Interviewer: The target is a bacterial DUF4494 domain-containing protein: MADWEIKKSLGQCSGTDREFEIGEEFVAALVQTDEGLVRQDFSVDYWNESQPEVYCFWKTRLPDPEEKKKLFIDDAMLMAFFDRLAEETDPEKINFRFVLTLILMRKRKLKYDSCKIDDDGAEVWTLKVTGQDRFGKVVNPHLTEDQIEGLTAQMGQILQADFDETQ

The starting design is an 88-residue minibinder: QSSTFFKIMAEFLEELIKKIGKLSKKVKNPNKFAKEYLKKLKKQFKKLVEEAEEEGEEAEEEAEEALEELQDILYEIISSLNEAIENQ

Predicted starting complex, target first:
């Protein structure tokens, strides 16, 4: 961790110590220091007046907490993650990918097509990707209901998403 | 168990980084410094993952904290890019 130099916003201007309001536009930057690149944030007024020397910067704003879930994960992102995991052979990643598959089926982004037992004895599902002319293959690791619930909770933490139907 | 959570988080963060790259291409005036920021984030992310592959409770806890911070930063950037795309 000693080499990690980029940190999330503290919600205040580094030049004036003023706290930003929700929705207020500000400038996030990487600043060169003796200890390396460090994140600092600046109000637009301070930025325009002082023009601090920075390595790079970009304009952002503090998100409205009520909009956080809408901005973090969409179905396209979940499908990209599903495709990313296709080549993984780690048993724990296979379990995770299977739970992700169940979520995507509930969201109607994957449709079960068929299954077969491969040469190694593993049950492999074939699923159609909704709206595309392609298929994905998933190993069914035969998880218990408790394992599925546990992995779903872990997935919610990782993705900062809530896959509970009551929300 | 903790190691598995960390490794899955790292795979997901790599996908977030790729999404930022794709969103950056959709902005009419692509922010050159967002590319440099993303390059630095990617380098630090790889260092963090390599250091955490050495097993140990203390190293894993520090890596998990850093990955959570990185996740928040990546979501912040995605939110900013989505807003920029909507406003152009």
């Amino acid at each position: 961790m000693a080499d990690w130099e980029i940190k999330k916003s503290l919600g205040q201007c580094s030049g004036t110590d003023r706290e930003f309001e929700i929705g207020e536009e500000f400038v996030a930057a990487l600043v060169q220091t003796d200890e390396g690149l460090v994140r600092q944030d600046f109000s637009v007024d301070y930025w325009n007046e002082s023009q601090p020397e920075v390595y790079c910067f970009w304009k952002t704003r503090l998100p409205d907490p009520e909009e956080k879930k809408k901005l973090f994960i969409d179905d396209a992102m979940l499908m990209a993650f599903f495709d990313r995991l296709a080549e993984e052979t780690d048993p724990e990643k296979i379990n995770f990918r299977f739970v992700l598959t169940l979520i995507l089926m509930r969201k109607r982004k994957l449709k079960y097509d068929s299954c077969k037992i491969d040469d190694d004895g593993a049950e492999v599902w074939t699923l159609k990707v909704t709206g595309q002319d392609r298929f994905g293959k998933v190993v069914n690791p035969h998880l218990t209901e408790d394992q599925i619930e546990g992995l779903t909770a872990q997935m919610g933490q990782i993705l900062q998403a809530d896959f509970d139907e009551t929300q | 168990q903790s190691s598995t959570f960390f490794k899955i988080m790292a795979e997901f963060l790599e996908e977030l980084i790729k999404k930022i790259g794709k969103l950056s291409k959709k902005v009419k005036n692509p922010n050159k410094f967002a590319k440099e920021y993303l390059k630095k984030l990617k380098k630090q992310f790889k260092k963090l993952v390599e250091e955490a592959e050495e097993e140990g409770e203390e190293a894993e806890e520090e890596a998990e904290e850093a990955l959570e911070e990185l996740q928040d930063i990546l979501y912040e950037i995605i939110s900013s890019l989505n807003e920029a795309i909507e406003n152009q």

How does it sit?

Designer: All the structures and binding outcomes here are computed predictions, not measurements. The binder has three helices. On helix 1, Ile8 and Phe12 meet a hydrophobic patch around target Phe81 and Ile158, while Glu11 and Glu15 pair with target Arg84. Helix 2 runs from target Trp58 toward Trp4. Helix 3 spans both regions, touching target Trp4, Trp58 and Gln160. This design is our reference until a mutant outranks it and takes over.

Interviewer: What do the binder mutations Phe5Asp, Leu70Trp, Tyr75Ile and Ser79Lys do?

Designer: Phe5 touches target Ile158, Leu70 target Trp4, and Tyr75 target Phe72, Ile73, Gln160 and the Leu159 backbone. Ser79 has no steady partner. The mutant ranks about the same, so the reference stays. Asp5 hydrogen-bonds to target Gln154, Trp70 adds target Ile6 and Lys79 meets target Phe72, but Ile75 loses the backbone bond. Gains and losses may cancel.

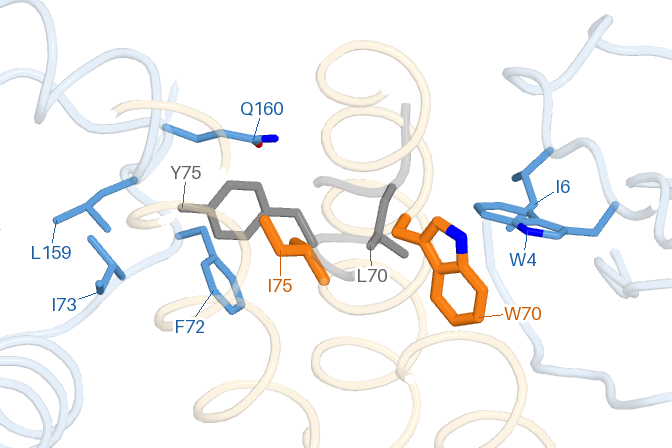
Tyr75Ile and Leu70Trp near target Trp4, Ile6, Phe72 and Gln160, with old side chains gray, new ones orange and target residues blue. Here and below, any dashes link polar atoms that lie close in one sampled model; the text follows the consensus of the predictions, so the two can differ.

Interviewer: How about Glu15Pro, Leu41Gln, Glu65Ala and Glu76Ser?

Designer: Glu15 and Glu76 form salt bridges with target Arg84 and Arg39, respectively. Leu41 rests on target Ile6, and Glu65 grazes target Met1. Predicted affinity is far lower, and no reliable pose emerges. Proline may distort helix 1, and removing both bridging carboxylates probably adds to the cost.

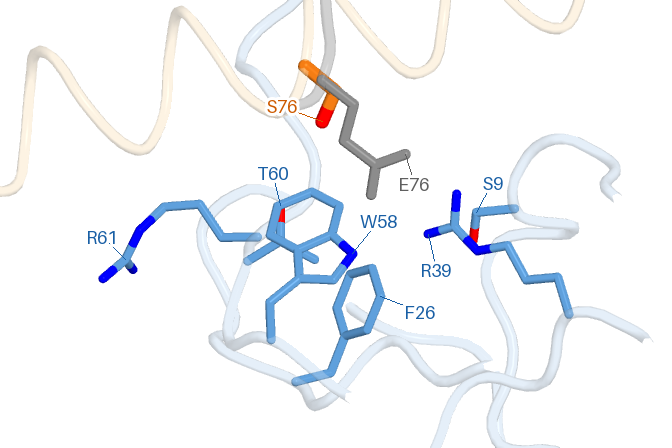
Glu76Ser, overlaid on the reference pose, near target Arg39, Trp58 and Thr60.

Interviewer: And Glu11Arg, Glu15Ile and Leu16Lys, all on helix 1?

Designer: Both glutamates pair with target Arg84, Glu11 also with target Lys93, and Leu16 covers target Met77. This mutant ranks far lower. Its placement is uncertain, but trading two negative charges for two positive ones plausibly repels that basic pair.

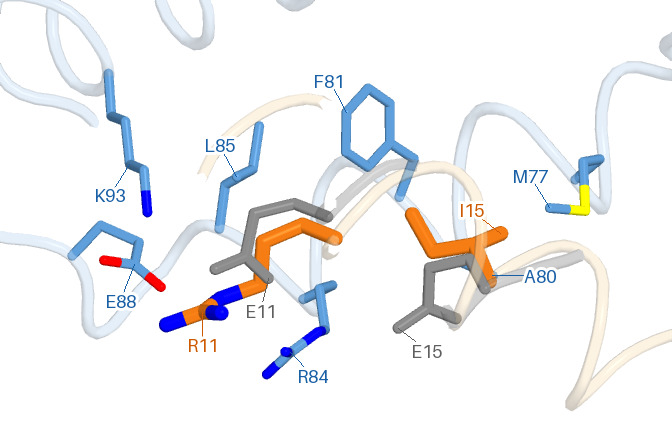
Glu11Arg and Glu15Ile, overlaid on the reference pose, near target Phe81, Arg84 and Lys93.

Interviewer: What about Glu11Asp with Tyr37Phe?

Designer: Glu11 bridges target Arg84 and Lys93, while Tyr37 on helix 2 touches target Ile6 and Leu30. The pair ranks higher and becomes the reference. Asp11 keeps the bridge to target Arg84 and now nestles against it. Phe37 contacts target Leu30, Tyr55 and Cys56, and its backbone hydrogen-bonds to that tyrosine. Dropping the hydroxyl may seat the ring better, though either mutation could be responsible.

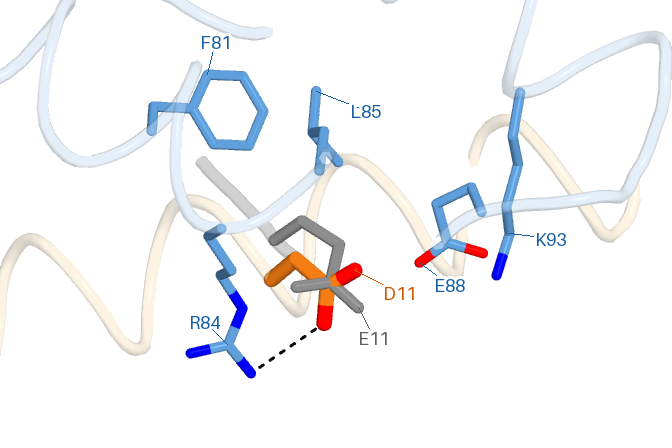
Glu11Asp beside target Arg84, Glu88 and Lys93.

Interviewer: What happens with Thr4Asp and Glu15Asp?

Designer: Thr4 hydrogen-bonds to target Glu92 and touches target Lys93; Glu15 lies along target Arg84. Predicted affinity is lower. Asp4 loses the hydrogen bond and puts one acid beside another. Asp15 keeps the salt bridge but loses the packing, suggesting that length matters as well as charge.

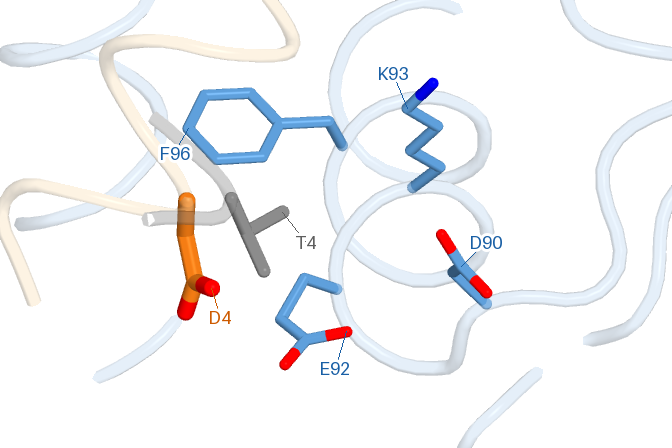
Thr4Asp near target Asp90, Glu92 and Lys93.

Interviewer: And Leu41Lys, Gln44Glu and Gln71Glu?

Designer: Leu41 now only brushes target Trp4, Gln44 rests against it, and Gln71 hydrogen-bonds to the target Ile158 backbone. The mutant ranks lower. Contacts at binder positions 41 and 44 change little, but Glu71 loses the backbone bond, probably because a carboxylate has no hydrogen to offer a carbonyl.

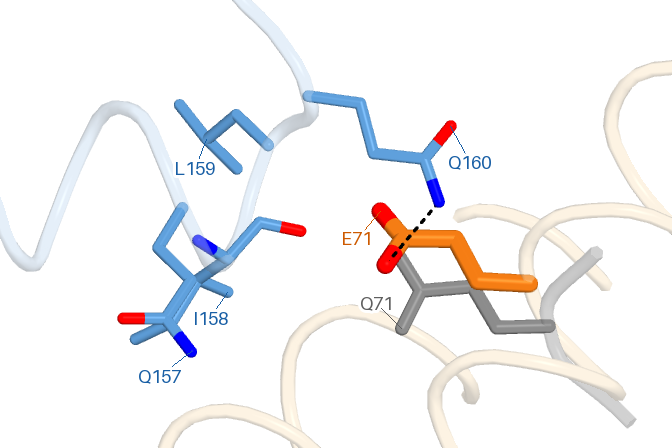
Gln71Glu beside target Gln157, Ile158 and Gln160.

Interviewer: How do Lys40Gly and Leu48Phe fare?

Designer: On helix 2, Lys40 hydrogen-bonds to target Gln32 and Leu48 touches target Met1. Together the mutations lower predicted affinity. Both contacts go, and binder Phe37 leaves target Leu30. Glycine may also loosen the helix.

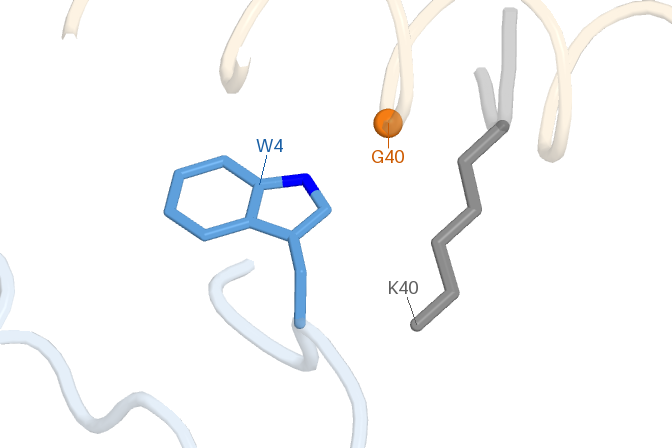
Lys40Gly near target Trp4, with the old binder overlaid on the new pose.

Interviewer: What about Asp11Glu with Glu15Leu?

Designer: Both existing acids pair with target Arg84. This one ranks far lower, with no dependable pose. Since the starting design accommodates Glu11, the loss of charge at binder position 15 is the likelier cause.

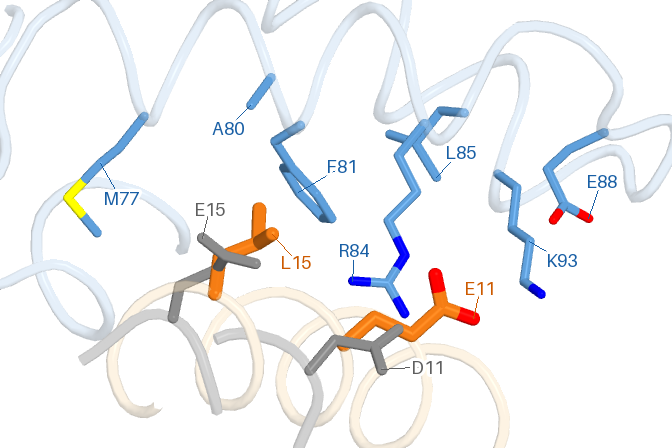
Asp11Glu and Glu15Leu near target Phe81, Arg84 and Lys93.

Interviewer: And Glu15Arg, Leu16Ala, Leu41Phe and Ala63Met?

Designer: Glu15 pairs with target Arg84, Leu16 covers target Met77, Leu41 skims target Trp4, and Ala63 has no steady partner. Predicted affinity is far lower. The binding geometry is unresolved; arginine facing target Arg84 would probably be repelled, but four mutations leave the blame uncertain.

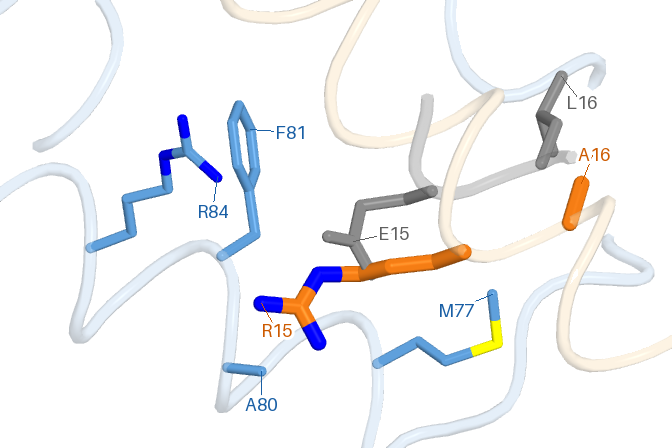
Glu15Arg and Leu16Ala near target Met77, Phe81 and Arg84.

Interviewer: What comes of Lys7Gln, Leu16Ala and Tyr75Leu?

Designer: Lys7 hardly reaches target Lys93, Leu16 sits on target Met77, and Tyr75 touches target Gln160 and bonds to the target Leu159 backbone. Predicted affinity is higher, and all three enter the reference. Gln7 hydrogen-bonds to target Lys93, plausibly replacing repulsion with attraction. Leu75 loses the backbone bond but contacts target Phe72 and Gln160. Ala16 only grazes target Met77, so a large side chain there seems dispensable.

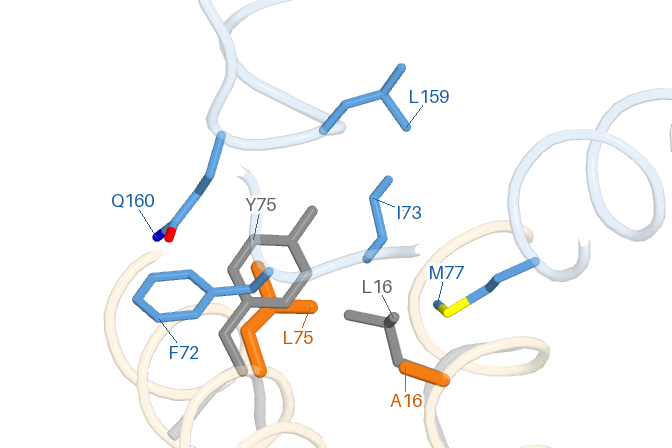
Tyr75Leu and Leu16Ala near target Phe72, Met77 and Gln160.

Interviewer: How about Lys40Phe, Leu70Ile and Gln71Lys?

Designer: In this reference, Lys40 lightly touches target Gln32, and Leu70 skims target Trp4 and Ile6. Gln71 hydrogen-bonds to target Gln160 and the backbone of target Gln157 and Ile158. The mutant ranks far lower. Without a trustworthy pose, contacts cannot tell us why.

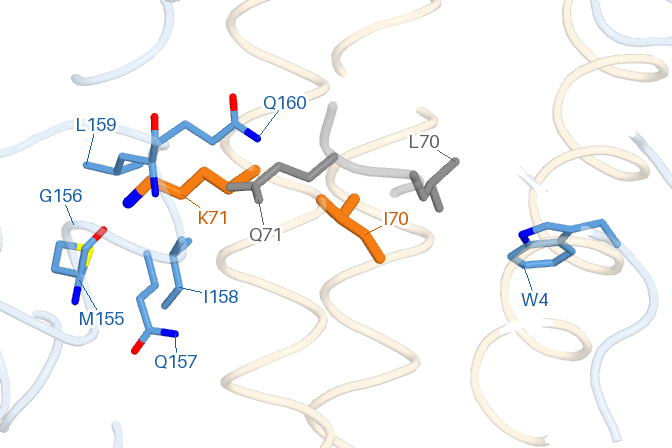
Gln71Lys and Leu70Ile, overlaid on the reference pose, near target Trp4, Gln157, Ile158 and Gln160.

Interviewer: And Lys19Arg, Glu69Ile, Gln71Lys and Ile73Leu?

Designer: Lys19 pairs with target Asp74 and touches target Met77. Glu69 meets target Ile6, Gln71 makes the bonds just described, and binder Ile73 contacts target Ile6, Arg39 and Trp58. This mutant ranks higher and becomes the reference. Arg19 adds packing to its salt bridge, Ile69 lies against target Ile6 and Lys7, and Leu73 retains target Ile6 and Trp58. Better packing may explain the gain, though no mutation is isolated. Lys71 keeps both backbone bonds, so it is unlikely to explain the previous drop alone.

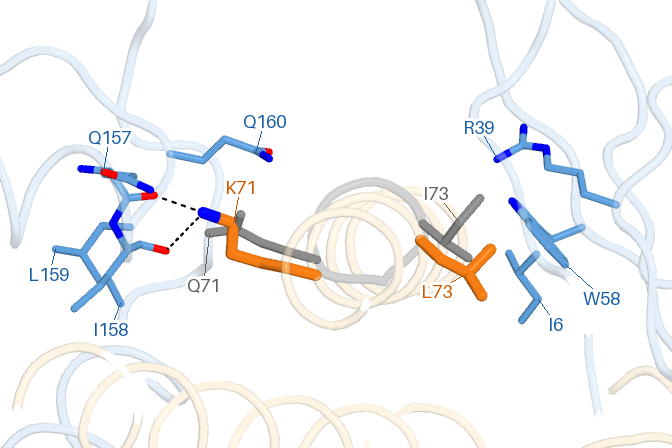
Gln71Lys and Ile73Leu near target Ile6, Trp58, Gln157 and Ile158.

Interviewer: What do Lys40Phe and Lys47Glu do?

Designer: Lys40 hydrogen-bonds to target Gln32, and Lys47 just reaches target Asp3. Predicted affinity is far lower, and the binder has no convincing placement. Both mutants carrying Phe40 fall sharply, hinting that this site prefers a flexible polar residue. Glu47 might also repel target Asp3.

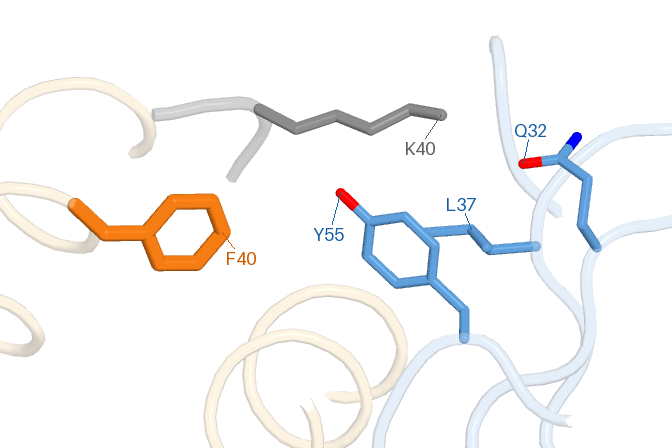
Lys40Phe, overlaid on the reference pose, near target Gln32, Leu37 and Tyr55.

Interviewer: What about Thr4Lys, Phe37Trp and Glu76Val?

Designer: Thr4 bonds to target Glu92, and Phe37 fits against target Leu30, Tyr55 and Cys56. Glu76 engages target Arg39, Trp58 and Thr60. The combination ranks far lower. No clear pose results, but valine cannot make glutamate's polar bonds, and tryptophan may crowd its site.

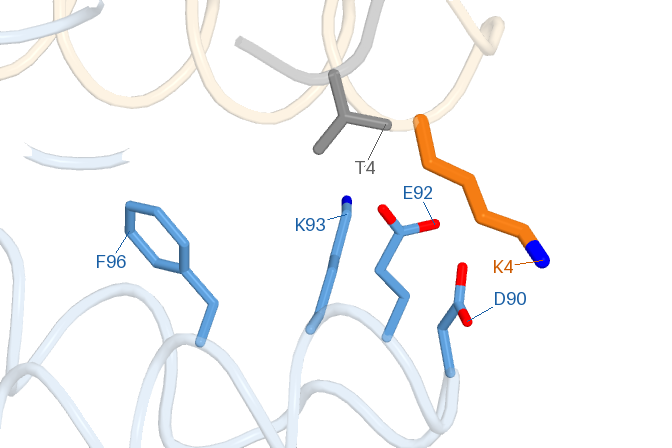
Thr4Lys near target Glu92, Lys93 and Phe96.

Interviewer: And Thr4Tyr with Glu15Met?

Designer: Besides bonding to target Glu92, Thr4 touches target Lys93 and Phe96. Glu15 bridges to target Arg84 and lies against target Ala80 and Phe81. Predicted affinity is far lower. Tyr4 switches its hydrogen bond to target Gln154. Met15 keeps the packing and adds target Met77, but has no salt bridge. Hydrophobic contact apparently cannot make up for the lost polar pairings.

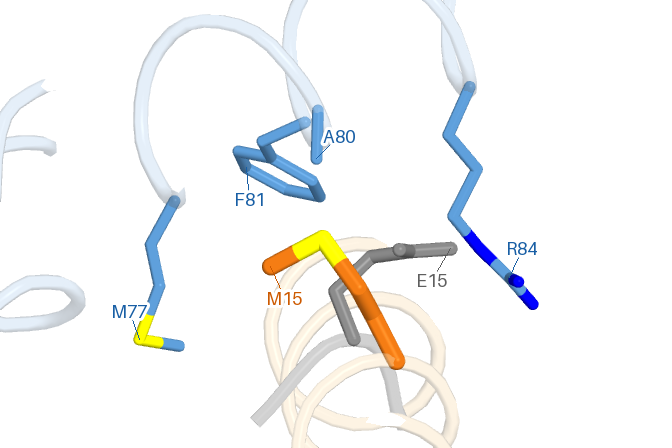
Glu15Met among target Met77, Ala80, Phe81 and Arg84.

Interviewer: How do Arg19Ile and Glu36Asp compare?

Designer: Arg19 pairs with target Asp74 and touches target Met77, while the Glu36 backbone bonds to target Tyr55. They rank far lower than the reference. Asp36 preserves its bond, whereas Ile19 keeps only target Met77, which points to the missing salt bridge as the likely cause.

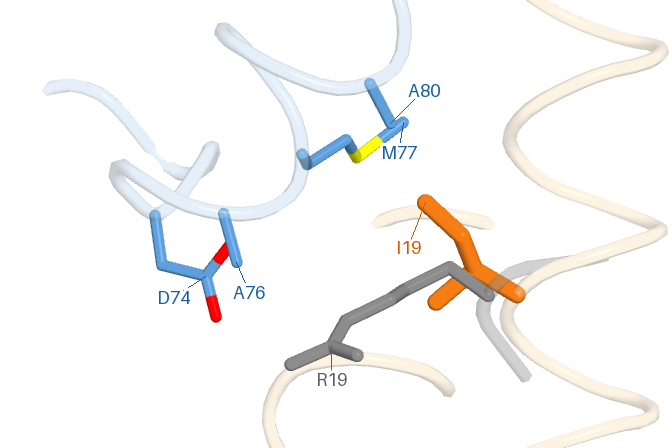
Arg19Ile beside target Asp74 and Met77.

Interviewer: What happens with Glu51Ile and Lys71Val?

Designer: Glu51 has no steady partner, and Lys71 bonds to the backbone of target Gln157 and Ile158. The mutant ranks lower. Ile51 reaches target Met1 and Val71 touches target Gln160, but the backbone bonds vanish, again suggesting that binder position 71 needs a hydrogen-bond donor.

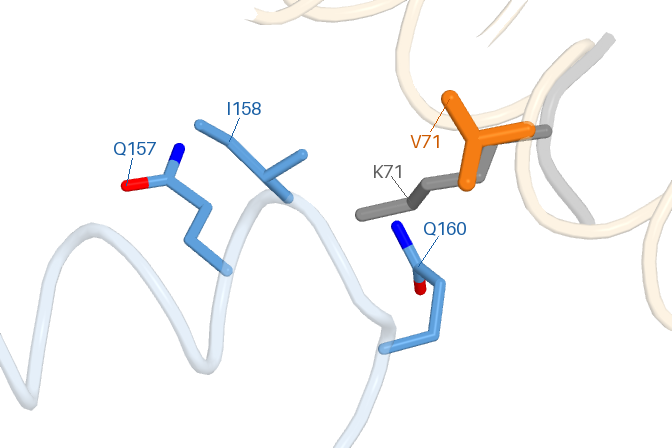
Lys71Val near target Gln157, Ile158 and Gln160.

Interviewer: Which design is best overall?

Designer: The one carrying Lys7Gln, Glu11Asp, Leu16Ala, Lys19Arg, Tyr37Phe, Glu69Ile, Gln71Lys, Ile73Leu and Tyr75Leu. It ranks far higher than the start, and its interface is predicted with confidence. Its sequence is: QSSTFFQIMADFLEEAIKRIGKLSKKVKNPNKFAKEFLKKLKKQFKKLVEEAEEEGEEAEEEAEEALEILKDLLLEIISSLNEAIENQ

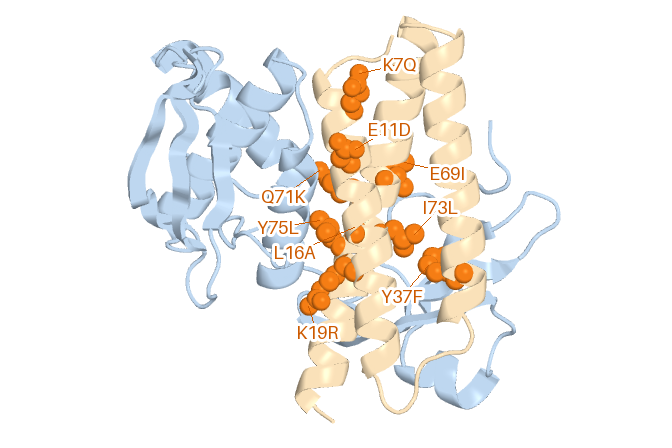
The final complex, with the target pale blue, the binder pale orange and side chains that differ from the start as orange spheres.

Interviewer: So what does this target want from a binder?

Designer: Because the mutations come in groups, single-position preferences are inferences. On helix 1, the predictions favor hydrophobic Phe5, Ile8 and Phe12 against the patch formed by target Phe81, Phe96 and Ile158, bordered by complementary charges. That means Asp11 and especially Glu15 for target Arg84, and a long basic residue at 19 for target Asp74. Neutral polar Thr4 and Gln7 suit target Glu92 and Lys93, and alanine suffices at 16.

On helix 2, they favor Phe37 against target Leu30 and Tyr55, and Lys40 near target Gln32. On helix 3, they favor aliphatic residues at 69, 73 and 75, a donor such as lysine or glutamine at 71 for the target backbone, and Glu76 for target Arg39 and Thr60.

They disfavor shortening, neutralizing or reversing the charge of binder Glu15, replacing Thr4 with a charged or bulky residue, and putting glycine or phenylalanine at 40. At binder positions 19, 71 and 76, they favor keeping the polar bonds over trading them for hydrophobic side chains.